# Antibody design against a dinitrogenase cofactor biosynthesis domain

The target is a dinitrogenase iron-molybdenum cofactor biosynthesis domain-containing protein from Eubacteriales, possibly one domain of it.

Target sequence: MKPRIAVASSDGKVVNKHFGNTNKFLVFEVDNKGVNFIEVRDATPCCSFGEHSEISLKKTIELISDCKAVVASQIGGGAAEMLAQKGIRAFIERDFIPEALNRVISSNRFKYLLKKLEKEIT

Starting antibody Fv, numbered sequentially along each chain: VH: QVQLQQWGAGLLKPSETLSLTCAVYGVSSKFWFQYWIRQPPGKGLEWIGEINVAGTINYNPSLKSRVTISVDTSKNQFSLKLSSVTAADTAVYYCARTDGGRVIFFFDASDIWGQGTMVTVSS VL: DIQMTQSPSSLSASVGDRVTITCRASQSIRYYLNWYQQKPGKAPKLLIYAASNLQSGVPSRFSGSGSGTDFTLTISSLQPEDFATYYCQQGIGEPVTFGQGTKLEIK

Here is the predicted structure of the unmutated complex.
């Protein structure tokens, strides 16, 4: 099983964007050899201060619907709930992408996700 | 595996524009950082700039006013232009690439290098 | 700019010697430090990435250590093909910067 992780980043180096304000996601895939980059996906920012659209959030979540986790510098509670409803685990990180991804894949939250996925396949 | 080949004019007059191209051969990861680096004869290495898969371009501030880096994804090529050259721009110019699916290569480690192009700016 | 200072600038050694080259950054670069080998007329070759990770195809006699501002490249038993110039490079700050180089010569 090869779960995917979406990372909100504007520069391809740092987790530096809020989930609702990112114009890019870097998508990675986890396998038995480590974490591999798949592609960049262009997103339309769905949130600004004082303005919010459930429709815009749904479009952003659909863009990464093949992912089992998302990593951003900030994720609002409403967005986190919508992500959870789609089976997407939310992580907040503010570091270089390699550091953030290593922490995510080593976390209990992600390991439970992998364990659940293995059970569904067998 | 991934290989870089570079070409361009090696002899320029002062005030001309240096133009170099680097082609990427082989099956490559979709994640990449691509660089231009130069080395004056008998001296050390100087980073000129980079472009990455996220579309981010960064230049050495010392060269920023004169340098343009671009990529042609349809040909798997990336290019360097350096305007208004002087004798101080005489150097071997290298293209280089970090080309790996593993996250650890995000540390700007250049594991793939072109053969180098000697560029001489005459007086 | 992050200044990278290598020591020594040149070094004479014999085959079989243990060689140590140091690199100091003007500010913390955590472990974002790479080492390259360059022979005359050739492009640099990556030896060590992220301070201590050996690049594929590089002999195990090469090793790297350090973090923060102080880094070391070690060759445990020098071979004839190791006579070259060595560069450290930081990959965290912009511009990316290299050390001035250390020339390793036959004694």
């Amino acid at each position: 099983m090869k779960p995917r992780i979406a990372v909100a980043s504007s520069d391809g180096k740092v987790v530096n964007k809020h989930f609702g304000n990112t114009n890019k996601f870097l998508v990675f895939e986890v396998d038995n050899k480590g974490v591999n980059f798949i592609e960049v996906r262009d997103a339309t920012p769905c949130c600004s201060f004082g303005e919010h659209s459930e429709i815009s959030l749904k479009k952003t979540i659909e863009l990464i619907s093949d992912c089992k986790a998302v990593v951003a510098s900030q994720i609002g509670g409403g967005a986190a709930e919508m992500l959870a409803q789609k089976g997407i685990r939310a992580f907040i990180e503010r570091d270089f992408i390699p550091e953030a991804l290593n922490r995510v894949i080593s976390s209990n939250r992600f390991k439970y996700l992998l364990k659940k996925l293995e059970k569904e396949i067998t | 595996q991934v290989q870089l080949q570079q070409w361009g004019a090696g002899l320029l007059k002062p005030s001309e524009t240096l133009s170099l191209t680097c082609a990427v051969y082989g099956v490559s990861s979709k994640f990449w950082f691509q660089y231009w680096i130069r080395q004056p004869p008998g001296k050390g290495l100087e980073w000129i700039g980079e472009i990455n898969v996220a579309g981010t371009i960064n230049y050495n501030p010392s060269l920023k006013s004169r340098v343009t880096i671009s990529v042609d994804t349809s040909k798997n090529q990336f290019s360097l232009k350096l305007s208004s050259v002087t004798a101080a721009d005489t150097a071997v110019y290298y293209c280089a690439r970090t080309d790996g699916g593993r996250v650890i290569f995000f540390f700007d480690a250049s594991d793939i290098w072109g053969q180098g192009t000697m560029v001489t700016v005459s007086s | 700019d992050i200044q990278m200072t290598q020591s020594p600038s040149s070094l004479s050694a014999s085959v079989g010697d243990r060689v140590t080259i140091t690199c100091r950054a003007s500010q913390s670069i955590r472990y974002y430090l790479n080492w390259y080998q360059q022979k005359p007329g050739k492009a640099p070759k990556l030896l060590i990435y992220a301070a201590s990770n050996l690049q594929s195809g590089v002999p195990s006699r090469f090793s790297g250590s350090g973090s923060g501002t102080d880094f070391t490249l070690t060759i445990s038993s020098l071979q004839p093909e190791d006579f070259a110039t060595y560069y450290c490079q930081q990959g965290i700050g912009e511009p990316v910067t290299f050390g001035q180089g250390t020339k390793l010569e036959i004694k």

All structures and binding effects here, however plausible, are computed rather than measured.

## 1. Heavy D108N

Heavy D108, in CDR-H3, forms a salt bridge with target K13. Predicted affinity rises with the amide, and the mutation is kept. N108 only grazes K13, and light E94 also loses its bridge to that lysine. However, heavy F105 now meets target F37 and light R30 pairs with target E99, which may outweigh the losses.

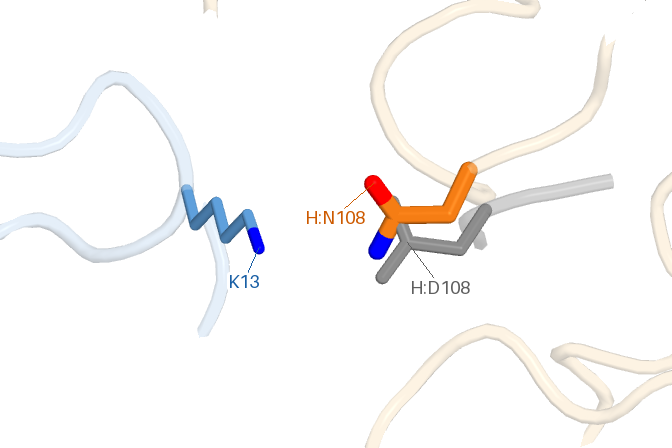
Heavy D108N beside target K13, with the old side chain gray, the new one orange and target residues blue. These views use one predicted model apiece and draw its polar contacts as dashes; a bond that most other predictions lack is treated as absent in the text.

## 2. Heavy V53K, heavy T56S and light Y32A

Heavy V53 rests on target F37, and heavy T56 brushes target S10 and D11. Light Y32 covers target F96 and P98 and hydrogen-bonds to E99. This candidate is expected to be a much weaker binder. No reliable pose emerges. Either a charge beside F37 or the missing tyrosine could be responsible.

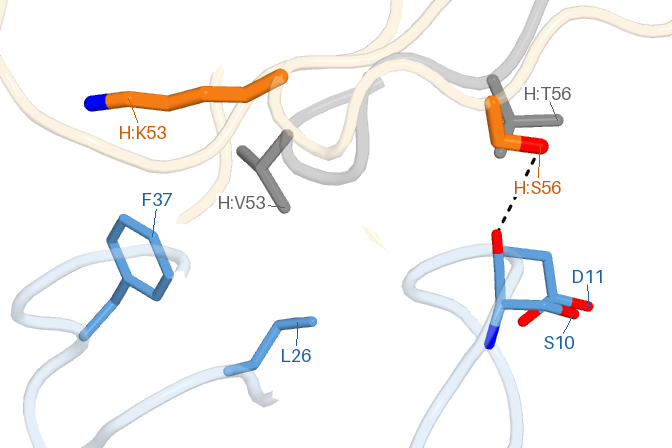
Heavy V53K and T56S with target S10, D11, L26 and F37.

## 3. Heavy A54L, V103L and F106K

Heavy A54 touches target D11, and its backbone hydrogen-bonds to K24. Heavy V103 contacts target F28 and V35, while heavy F106 lies against target F28, I97 and P98. Together the mutations are predicted to be neutral and are not kept. L54 spreads across target S10–G12, K24, L26 and V40, L103 meets F28 and F37, and K106 finds no lasting partner. Gains and losses may cancel.

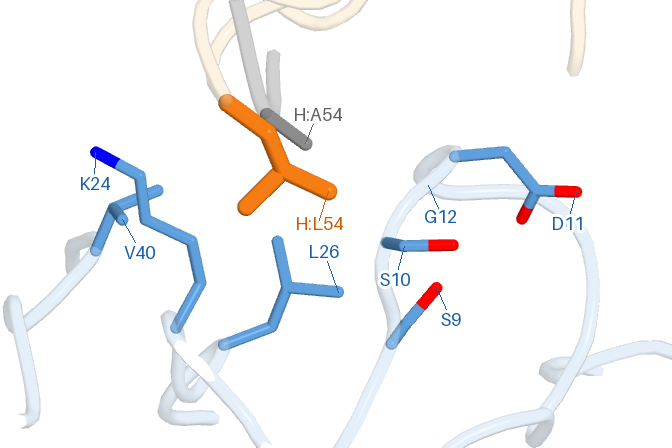
Heavy A54L with target S9–G12, K24, L26 and V40.

## 4. Heavy V53F

Heavy V53, in CDR-H2, sits against the strand residue F37 of the target. Phenylalanine is predicted to destabilize the complex severely. The ring contacts target G12, L26 and V40 instead, and the antibody shifts, breaking the heavy A54 hydrogen bond and the heavy F105 contact with F37. The ring is probably too large for the original fit.

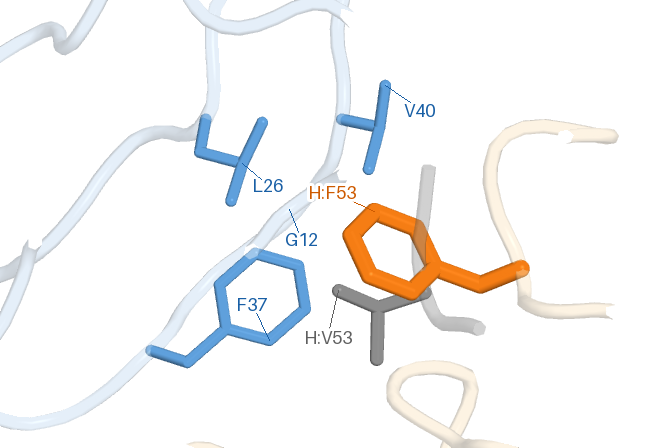
Heavy V53F with target G12, L26, F37 and V40.

## 5. Light I92L

Light I92, in CDR-L3, leans on target F96. Predicted affinity is essentially unchanged, so isoleucine stays. Leucine makes the same contact, suggesting that either branching pattern suits this ring. Light E94 regains its bridge to target K13 without evident benefit.

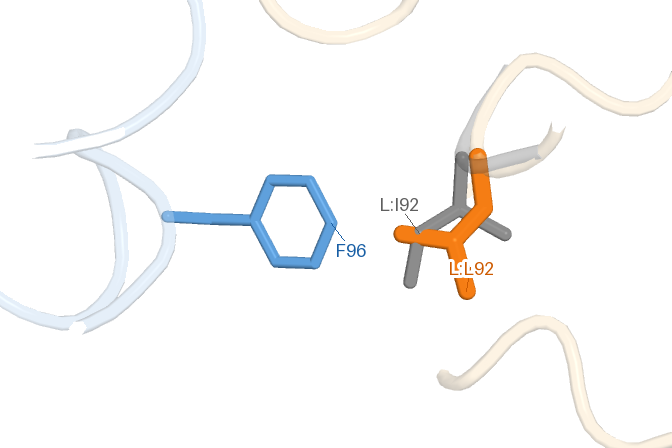
Light I92L beside target F96.

## 6. Heavy T56V, heavy R102I and light Y32I

Heavy T56 skims target S10 and D11, heavy R102 pairs with target D31 and hydrogen-bonds to N36, and light Y32 engages target F96, P98 and E99. The result is a far poorer predicted binder. In a shifted pose, V56 touches D11, I102 lies on target F28 and V35, and I32 has no stable contact. Losing the polar bonds of R102 and Y32 is a plausible cause, though their shares cannot be separated.

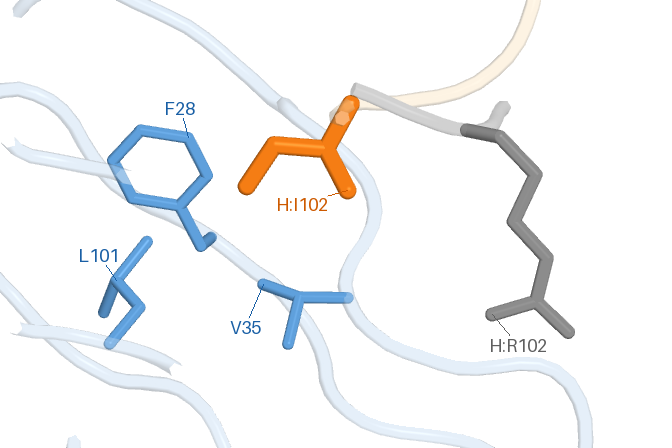
Heavy R102I with target F28, V35 and L101, the old binder overlaid on the new pose.

## 7. Heavy F107D

Heavy F107 lies against P98, in a target helix. Predicted affinity falls with aspartate. D107 makes no lasting contact, likely because a short, charged side chain is a poor partner for proline's nonpolar ring. New packing by heavy W32 and F33 apparently does not compensate.

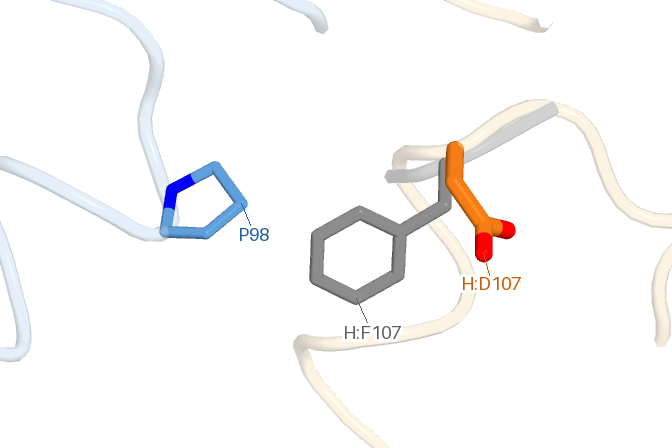
Heavy F107D beside target P98.

## 8. Heavy G101T

Heavy G101 lies just within reach of target N36. The mutation is predicted to be neutral and is left behind. Threonine only skims target V35, N36 and F37, so there appears to be room here but little to grip.

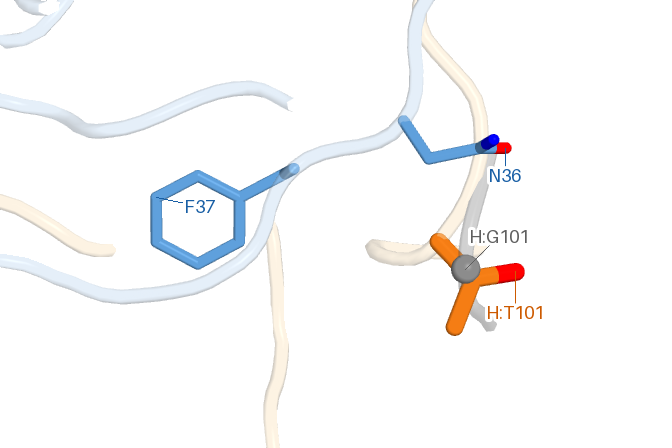
Heavy G101T with target N36 and F37.

## 9. Heavy V103S, F106M and F107W

These CDR-H3 residues together cover a nonpolar target patch of F28, V35, I97 and P98. The candidate is expected to bind about as well as the best design so far, which stands. The pose moves, S103 keeps only faint contact and M106 disengages. W107 spans target K13, F96 and P98, and heavy I104 reaches F28, perhaps offsetting those losses.

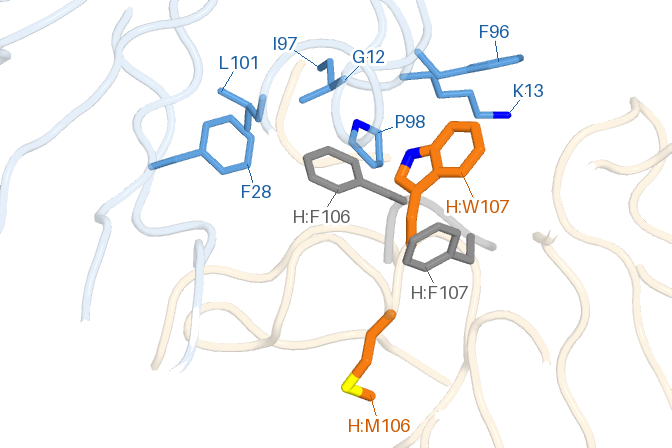
Heavy F107W and F106M with target G12, K13, F28, F96–P98 and L101.

## 10. Light R30F

Light R30, in CDR-L1, forms salt bridges with target D95 and E99 and lies along F96. Phenylalanine is predicted to be strongly deleterious. The model gives no trustworthy pose. A ring could in principle pack against F96 but cannot pair with the acids, so the positive charge probably matters.

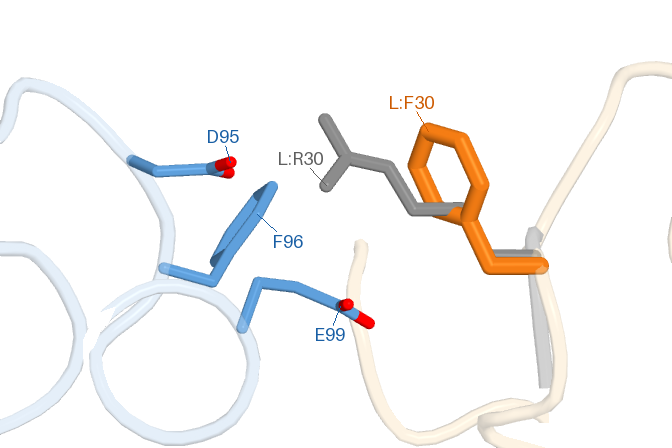
Light R30F with target D95, F96 and E99.

## 11. Heavy V103Y

Heavy V103 nestles against target F28 and V35. With tyrosine, predicted affinity falls sharply. Y103 retains V35 but loses F28, suggesting that a long, rigid ring cannot settle into this patch.

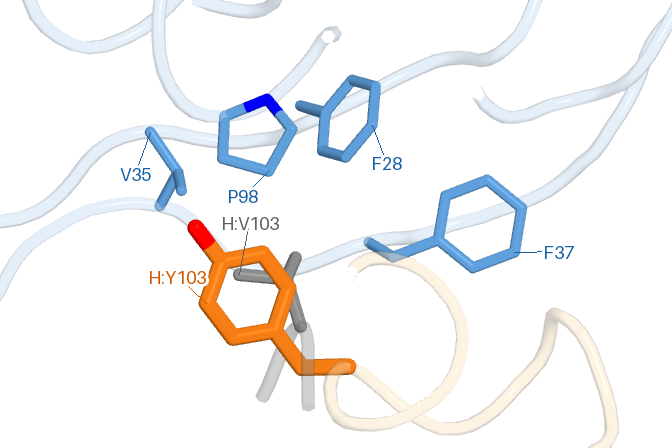
Heavy V103Y with target F28, V35, F37 and P98.

## 12. Heavy G101S, F105Y and N108D

Heavy G101 and N108 lightly touch target N36 and K13 respectively, while heavy F105 contacts target F37. The combination is predicted to destabilize the complex greatly. No dependable pose remains to explain why. Restoring D108 undoes an earlier gain, but that may be only part of the cause.

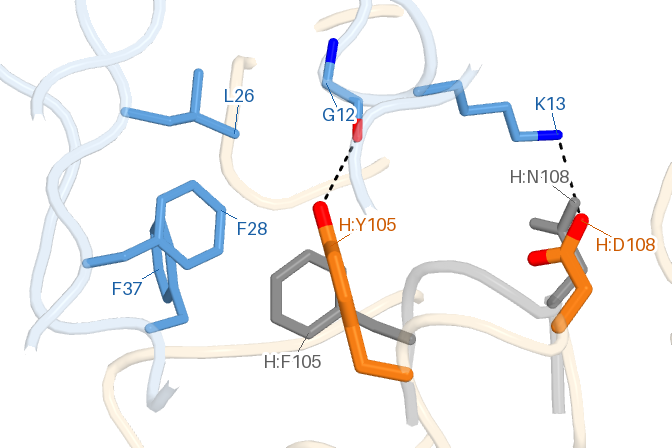
Heavy F105Y and N108D with target G12, K13, L26, F28 and F37.

## 13. Light Y32F

Light Y32 packs against target F96, P98 and E99 and hydrogen-bonds to the glutamate. Removing its hydroxyl gives a poorer predicted binder. F32 keeps F96 and P98 but loses E99, which points to a real contribution from the hydrogen bond. It also fits the larger predicted losses in candidates 2 and 6, which removed the ring as well.

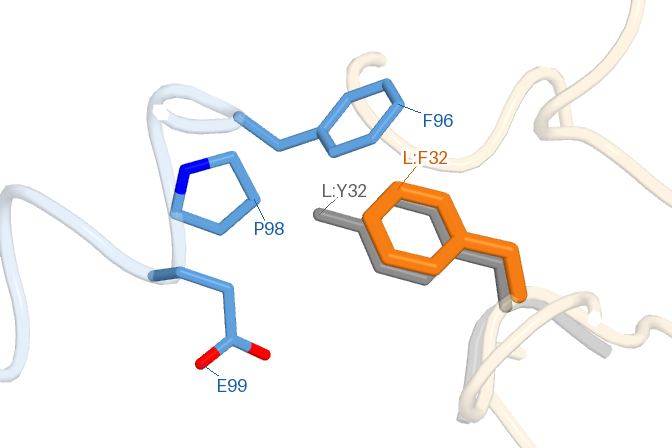
Light Y32F with target F96, P98 and E99.

## 14. Heavy V103L

Heavy V103 contacts F28 and V35 on the target's strands. Leucine alone is predicted to be beneficial and is carried forward. It keeps both partners and extends to P98 and L101 in the target helix, while heavy F106 gains target L26. Leucine seems to add reach without tyrosine's rigid bulk, a benefit that the accompanying mutations may have masked in candidate 3.

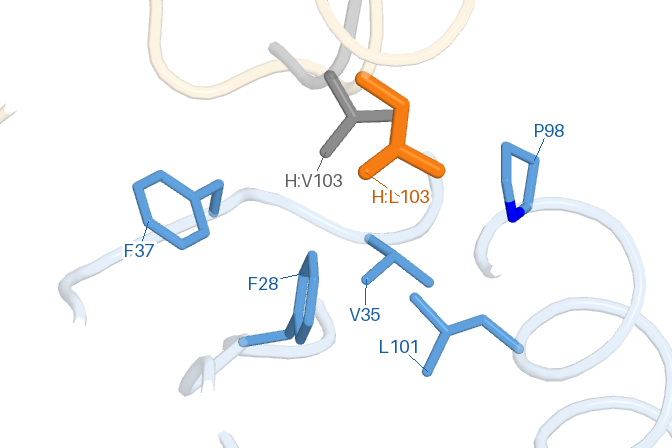
Heavy V103L with target F28, V35, F37, P98 and L101.

## 15. Heavy T56V, heavy F105Y and light E94L

Heavy T56 grazes target S10 and D11, heavy F105 rests on target F37, and light E94 has no steady partner. This candidate is expected to be a stronger binder, and all three mutations are kept. V56 and L94 remain peripheral, while Y105 packs against target K13, whose bridge to heavy E50 disappears. Heavy F31 gains target I38, heavy V53 gains target V40, and heavy R102 forms a backbone hydrogen bond with target F37. Closer contact with those strand residues may explain the gain, but no single mutation can be credited.

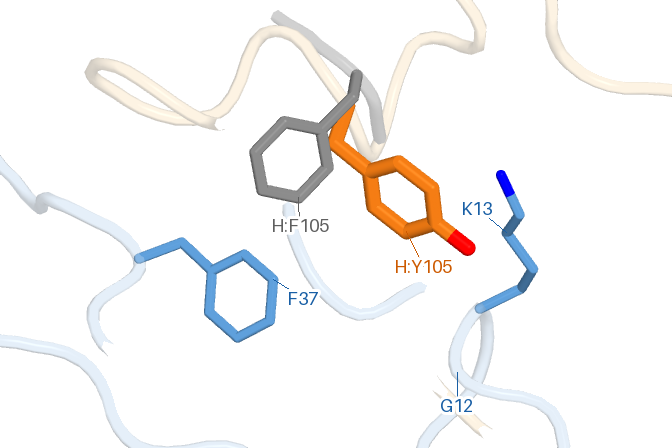
Heavy F105Y with target G12, K13 and F37.

## The resulting design

Candidate 15 is the best overall, carrying heavy T56V, V103L, F105Y and D108N with light E94L. It is a far better predicted binder than the start, and its interface is modelled with confidence.

Final sequence: VH: QVQLQQWGAGLLKPSETLSLTCAVYGVSSKFWFQYWIRQPPGKGLEWIGEINVAGVINYNPSLKSRVTISVDTSKNQFSLKLSSVTAADTAVYYCARTDGGRLIYFFNASDIWGQGTMVTVSS VL: DIQMTQSPSSLSASVGDRVTITCRASQSIRYYLNWYQQKPGKAPKLLIYAASNLQSGVPSRFSGSGSGTDFTLTISSLQPEDFATYYCQQGIGLPVTFGQGTKLEIK

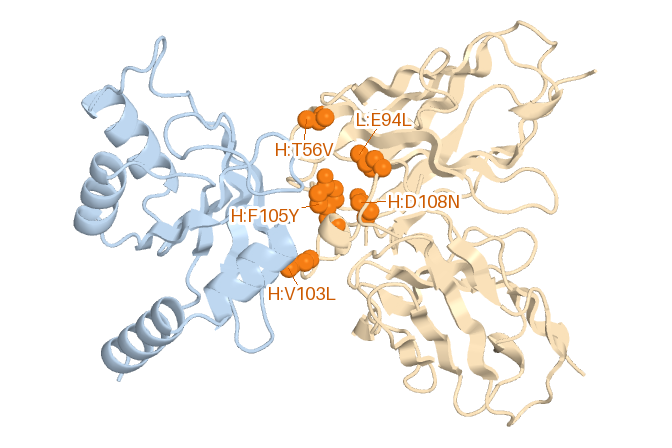
The whole final complex, with the target pale blue, the binder pale orange and side chains that differ from the start as orange spheres.

## What the predictions favor

Around target D95, F96, P98 and E99, the predictions favor arginine at light 30 and tyrosine at light 32, each combining packing with a polar bond. Light 92 accepts isoleucine or leucine.

The nonpolar patch around target F28, P98 and L101 suits leucine at heavy 103 and an aromatic ring at heavy 107. Heavy F106 also packs broadly here, although combinations replacing it were predicted to be neutral. Target F37 and V40 suit a compact valine at heavy 53. Heavy R102 bonds to target D31 and N36 and looks worth keeping, though it was never changed alone.

Salt bridges to target K13 appear dispensable, and asparagine is favored over aspartate at heavy 108. The changes to avoid are aromatic bulk at heavy 53 or 103, an acid at heavy 107, and loss of the light R30 charge or the light Y32 hydroxyl.